# Reading substitutions in a nanobody against a dioxygenase-family protein

The target is a dioxygenase-family protein: MFSHVFVGVSDFDRALAFYNPLMAALGQPARFCDRARPWAGWQSAPGPRPLFLIGKPYNGLPPAPGNGQMVAFLADSRAVVDLAFATALDHGGTSEGAPGLRPEYHEHYYGAYFRDPDGNKLCVACHAPPEGGGSP

The starting nanobody, numbered sequentially along its chain, is: ELQLVESGGGLVQAGGSLTVSCAASGDIDRIFMMGWSRQAPGKERELVAEIDTDGITYYADTVKGRFTISRDNAKNTLYLQMNSLKPEDTAMYYCAAYEHESIFDPTHWGQGTQVTVSG

All structures and binding effects here are computed predictions, not experimental measurements.

## Step 1: F32Y+I56L

The binder's Phe32, in CDR1, rests against target Phe32 and Asp34, while its Ile56, in CDR2, lies along target Ala30 through Cys33. Can you tell me whether F32Y+I56L improves affinity?

No, predicted affinity drops, and the starting design remains the parent, our best so far. The variant cannot be placed reliably, and we cannot separate the effect of the added hydroxyl from that of the shifted branch.

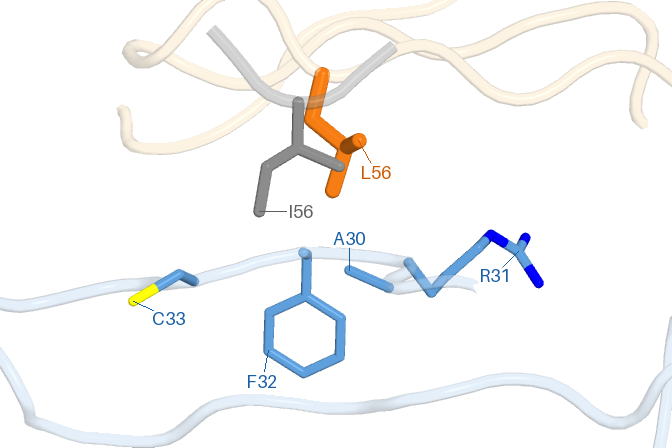
I56L is shown with the old side chain in gray, the new one in orange, and target Ala30, Arg31, Phe32 and Cys33 in blue. Each close-up shows one of several predicted models, with close polar atoms joined by dashes; the text counts only contacts that most of the models share.

## Step 2: D54V

The binder's Asp54, in CDR2, touches target Cys33 and forms a salt bridge with target Arg35. Where does D54V stand relative to the parent?

It falls behind in predicted binding and is set aside. No dependable structure emerges, but valine has no charge to offer arginine, so losing the salt bridge is a likely cause.

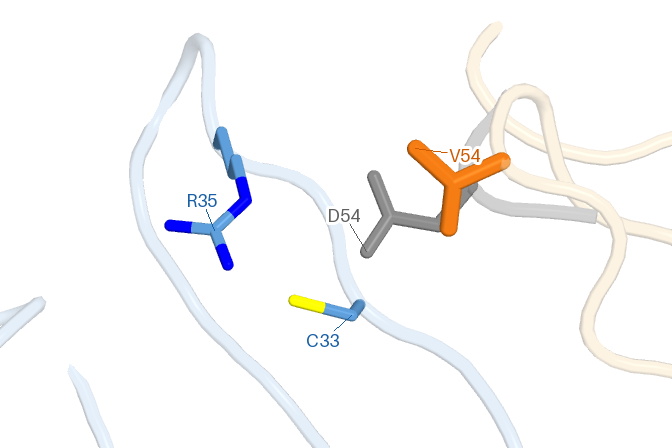
D54V is shown beside target Cys33 and Arg35.

## Step 3: D54L+E101V

Now leucine replaces the binder's Asp54, the partner of target Arg35, and valine replaces its CDR3 residue Glu101, which only grazes target Arg37. Does D54L+E101V weaken binding?

Yes, predicted binding weakens greatly, and the parent stays. The variant's position is uncertain. Removing acids near target arginines plausibly costs electrostatic attraction, though we cannot apportion the loss between them.

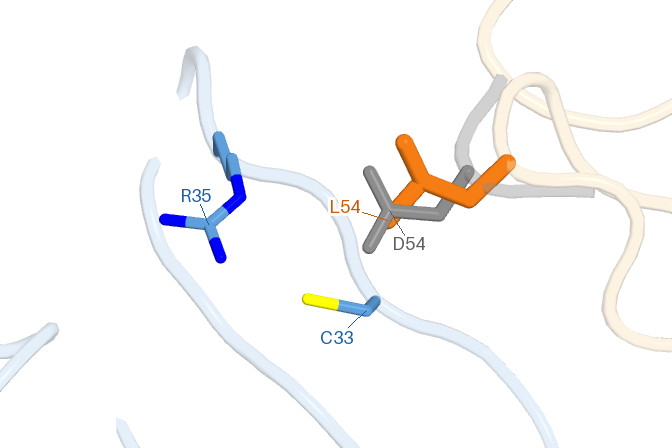
D54L is shown beside target Cys33 and Arg35.

## Step 4: D52I+D54N

The binder's Asp52 hydrogen-bonds to the backbone of target Cys33, close to where its Asp54 meets target Arg35. Might D52I+D54N be expected to bind more poorly?

Yes, far poorer binding is expected, and neither substitution is kept. Without a trustworthy structure, we reason from chemistry: isoleucine's side chain cannot hydrogen-bond, and asparagine keeps aspartate's shape but loses its charge. Either change could matter.

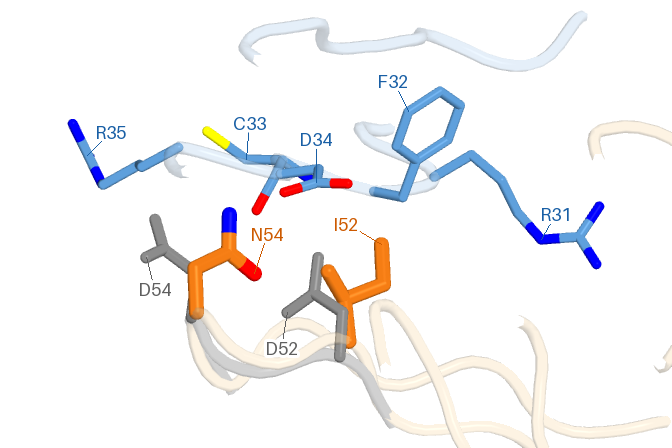
D52I+D54N is laid onto the parent's pose, with target Arg31 through Arg35.

## Step 5: Y58E+I103L

The binder's Tyr58 lies against target Arg31, and its Ile103 contacts target Phe32 and Trp39. Does Y58E+I103L sacrifice binding strength?

Yes, a great deal of predicted strength is lost, so we keep the parent. The new contacts are unresolved. Glutamate might seem a natural partner for arginine, but it lacks tyrosine's broad ring, and leucine may also fit differently against the target's aromatics.

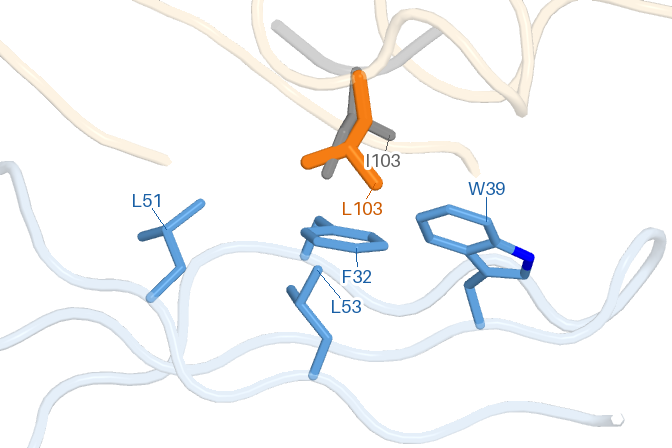
I103L is shown with target Phe32, Trp39, Leu51 and Leu53.

## Step 6: I103F+D105E

In the binder's CDR3, Ile103 sits against target Phe32 and Trp39, while Asp105 has no lasting contact with the target. Does binding rise after I103F+D105E?

Yes, predicted binding rises, and this variant becomes the parent. Yet the new Phe103 only brushes target Trp39, and Glu105 finds no regular partner. Elsewhere, binder Phe32 reaches target Trp39, binder Ser102 gains a backbone hydrogen bond to target Arg37, and binder Phe104 meets target Arg31, while binder Ile56 loses target Cys33. The benefit may come from this resettling, and neither substitution can claim it alone.

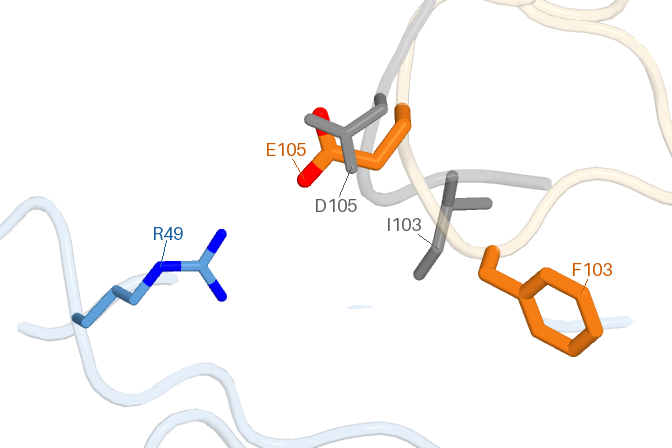
I103F+D105E is shown near target Arg49, with the old binder laid onto the new pose.

## Step 7: D52M+F104D

In this parent, binder Asp52 touches target Phe32 and bonds to the target backbone at Cys33. Binder Phe104 nestles among target Arg31, Phe32, Trp39 and Leu51. Would you say D52M+F104D improves affinity?

No, computed affinity drops sharply, and the pair is discarded. No clear arrangement is predicted. Putting a charge into largely hydrophobic surroundings is probably costly, as is giving up the hydrogen bond from Asp52.

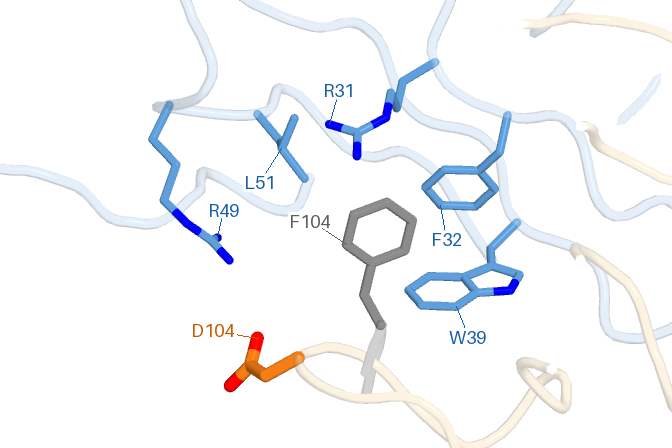
F104D is laid onto the parent's pose, with target Arg31, Phe32, Trp39, Arg49 and Leu51.

## Step 8: M33T

The binder's Met33, in CDR1, makes only glancing contact with target Arg31 and Phe32. Where would you place M33T against the parent?

It lands far behind in predicted binding, so methionine stays. Such light contacts do not explain the loss, and the variant has no reliable placement. Perhaps methionine supports the neighbouring binding loops in a way that short, branched threonine cannot.

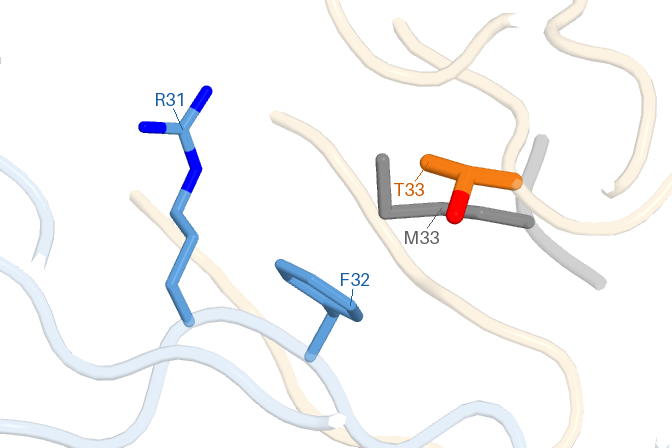
M33T is shown beside target Arg31 and Phe32.

## Step 9: Y58N

The binder's Tyr58 now leans on target Arg31 and Gln43. Does Y58N weaken binding?

Yes, modelled binding is weaker, and tyrosine is retained. Asn58 still touches target Arg31 and even hydrogen-bonds to its backbone. Binder Met33 also gains contact with target Phe32, as do binder Asp54 and Ile56 with target Cys33. However, the Gln43 contact disappears, binder Phe32 and Phe104 both leave target Trp39, and Phe104 leaves target Arg31. The lost aromatic packing seems to outweigh the added hydrogen bond.

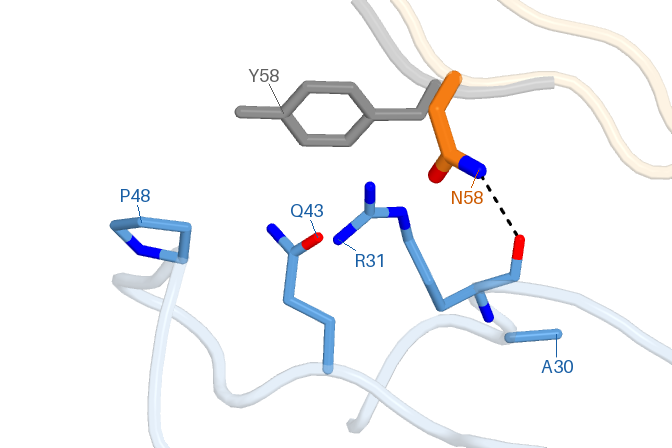
Y58N is shown with target Ala30, Arg31, Gln43 and Pro48.

## Step 10: S102G

The binder's Ser102 makes a backbone hydrogen bond to target Arg37. Should we expect S102G to bind more poorly?

No, it is predicted to bind better, and it becomes the parent. Gly102 keeps the same bond, which needs no side chain on the binder. The contacts leave the gain unexplained, though glycine's conformational freedom may relieve strain in the loop.

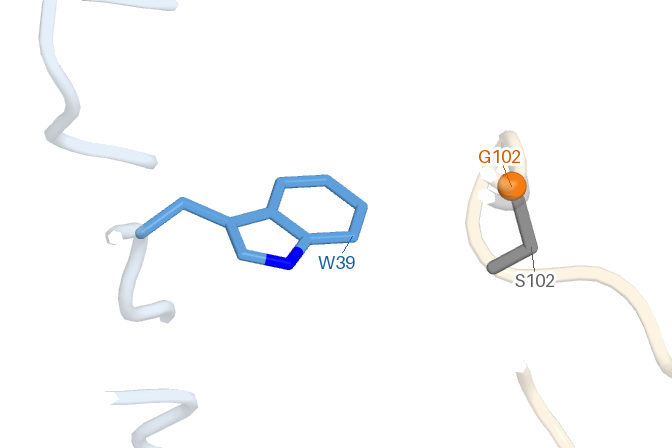
S102G is shown near target Trp39.

## Step 11: D52E+D54F

Binder Asp52 touches target Phe32 and bonds to the backbone of target Cys33, while binder Asp54 contacts that cysteine and pairs with target Arg35. Does D52E+D54F give up binding strength?

Yes, the predicted loss is large, and the parent stands. Glu52 still touches target Phe32 but loses the hydrogen bond, and Phe54 merely skims target Cys33 and Arg35, with no salt bridge. This suggests that reach matters at position 52 and charge at 54, although the two effects are entangled.

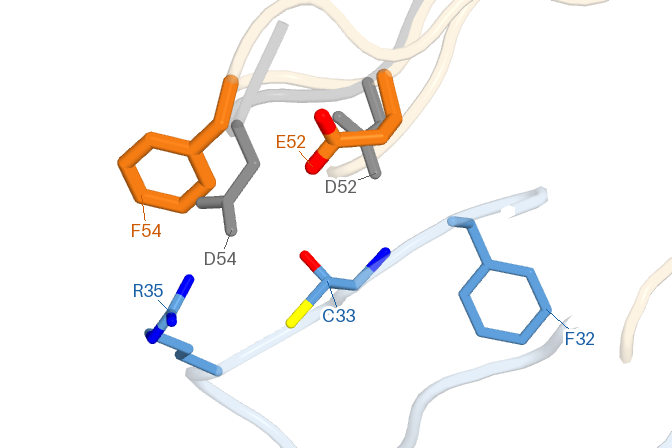
D52E+D54F is shown with target Phe32, Cys33 and Arg35.

## Step 12: I56L+H100Y

Binder Ile56 runs along target Ala30 through Cys33. Binder His100 hydrogen-bonds to target Asp34, touches target Ala36 and makes a backbone hydrogen bond to target Arg37. Can you work out whether binding rises after I56L+H100Y?

It falls steeply in the prediction, and both substitutions are dropped. The geometry is uncertain. Tyrosine may be too long to reproduce histidine's bond to Asp34, but leucine, also present in step 1, could share the blame.

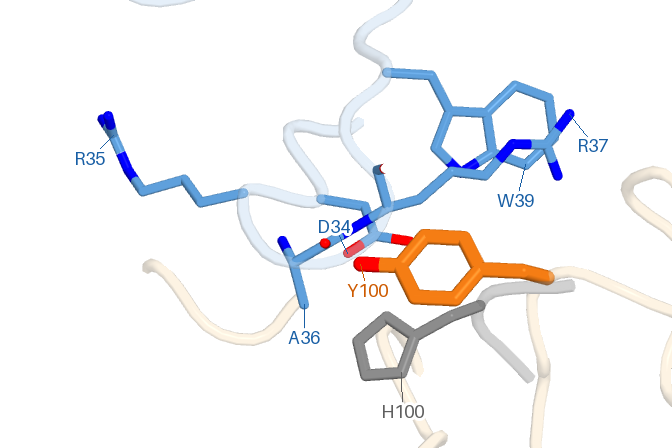
H100Y is laid onto the parent's pose, with target Asp34 through Arg37 and Trp39.

## Step 13: E101D+F103I

The binder's Glu101 and Phe103 make only faint contact, with target Arg37 and Trp39 respectively. Could you tell me whether E101D+F103I improves affinity?

Yes, predicted affinity improves, giving us a new parent. Asp101 still only grazes target Arg37, but the restored Ile103 makes a backbone hydrogen bond to target Arg49, and binder Glu105 now forms a salt bridge with that arginine. Binder Asp52 and Tyr58 lose contact with target Phe32 and Gln43, respectively. Together, the substitutions may let CDR3 settle closer to Arg49.

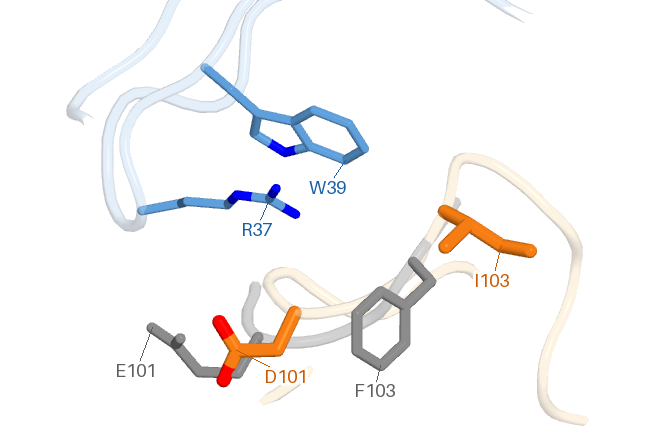
E101D+F103I is shown with target Arg37 and Trp39.

## Step 14: I56W

Binder Ile56 now fits against target Ala30, Phe32 and Cys33. Where does the bulkier I56W stand beside the parent?

It trails far behind in computed binding and is not kept. Trp56 contacts target Ala30 and Arg31, while binder Asp52 loses its hydrogen bond to target Cys33 and binder Asp54 loses its packing against target Cys33 and Arg35. The large ring probably pushes CDR2 away from its partners.

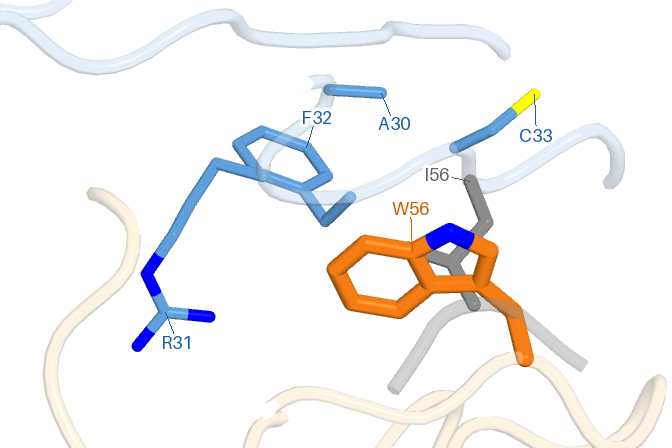
I56W is shown with target Ala30 through Cys33.

## Step 15: H100Y+G102S

Binder His100 touches and hydrogen-bonds to target Asp34, and both it and binder Gly102 make backbone hydrogen bonds to target Arg37. Does H100Y+G102S weaken binding?

Yes, predicted binding is much weaker, and the parent is unchanged. No convincing bound structure emerges. Serine undoes the favorable change of step 10, and tyrosine may disturb the bond to Asp34, though H100Y is never tested alone.

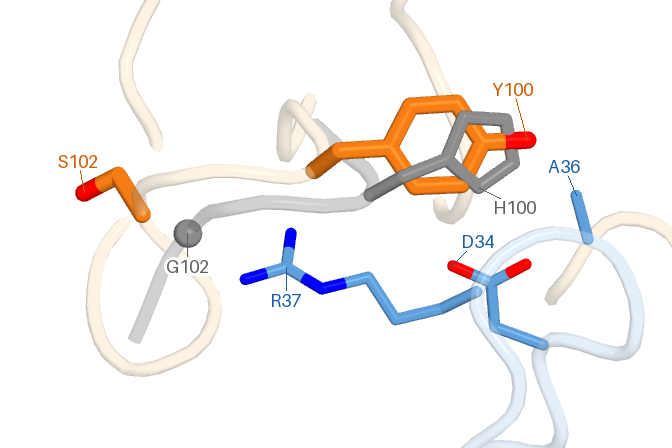
H100Y+G102S is shown with target Asp34, Ala36 and Arg37.

## What does this target want from a binder?

The best design overall comes from step 13: ELQLVESGGGLVQAGGSLTVSCAASGDIDRIFMMGWSRQAPGKERELVAEIDTDGITYYADTVKGRFTISRDNAKNTLYLQMNSLKPEDTAMYYCAAYEHDGIFEPTHWGQGTQVTVSG

It differs from the start by E101D+S102G+D105E and is predicted to bind far better, with a confidently modelled interface.

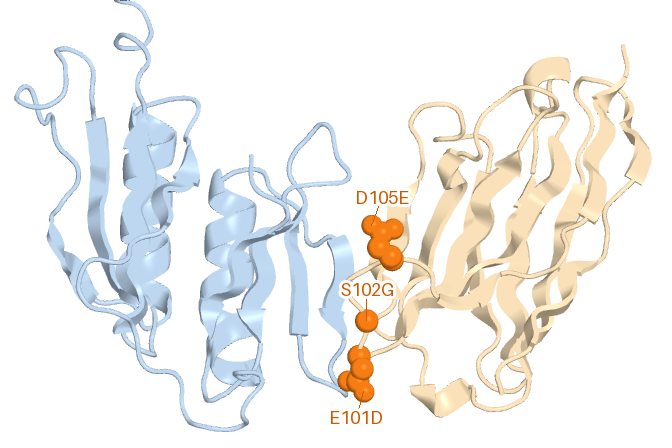
The whole final complex shows the target in pale blue, the binder in pale orange, and side chains that differ from the start as orange spheres.

Along target Ala30 through Arg35, the predictions favor an acidic, closely fitted CDR2. Binder Glu50 and Asp54 pair with target Arg31 and Arg35, respectively, and the short binder Asp52 bonds to the backbone of target Cys33. The binder's compact Ile56 and aromatic Tyr58 supply the packing.

They also favor aromatic rings at binder positions 32 and 104, which between them cover target Phe32, Trp39 and Leu51, and methionine at binder position 33. In CDR3, His100 bonds to target Asp34, backbone bonds from His100 and the flexible Gly102 hold target Arg37, and Ile103 and the acidic Glu105 engage target Arg49.

On the binder, the predictions argue against removing the charge at 54, crowding 56 with tryptophan, or putting small polar residues at 33 or 58. Replacements at 52, 100 and 104 also look risky, although that evidence comes only from paired substitutions.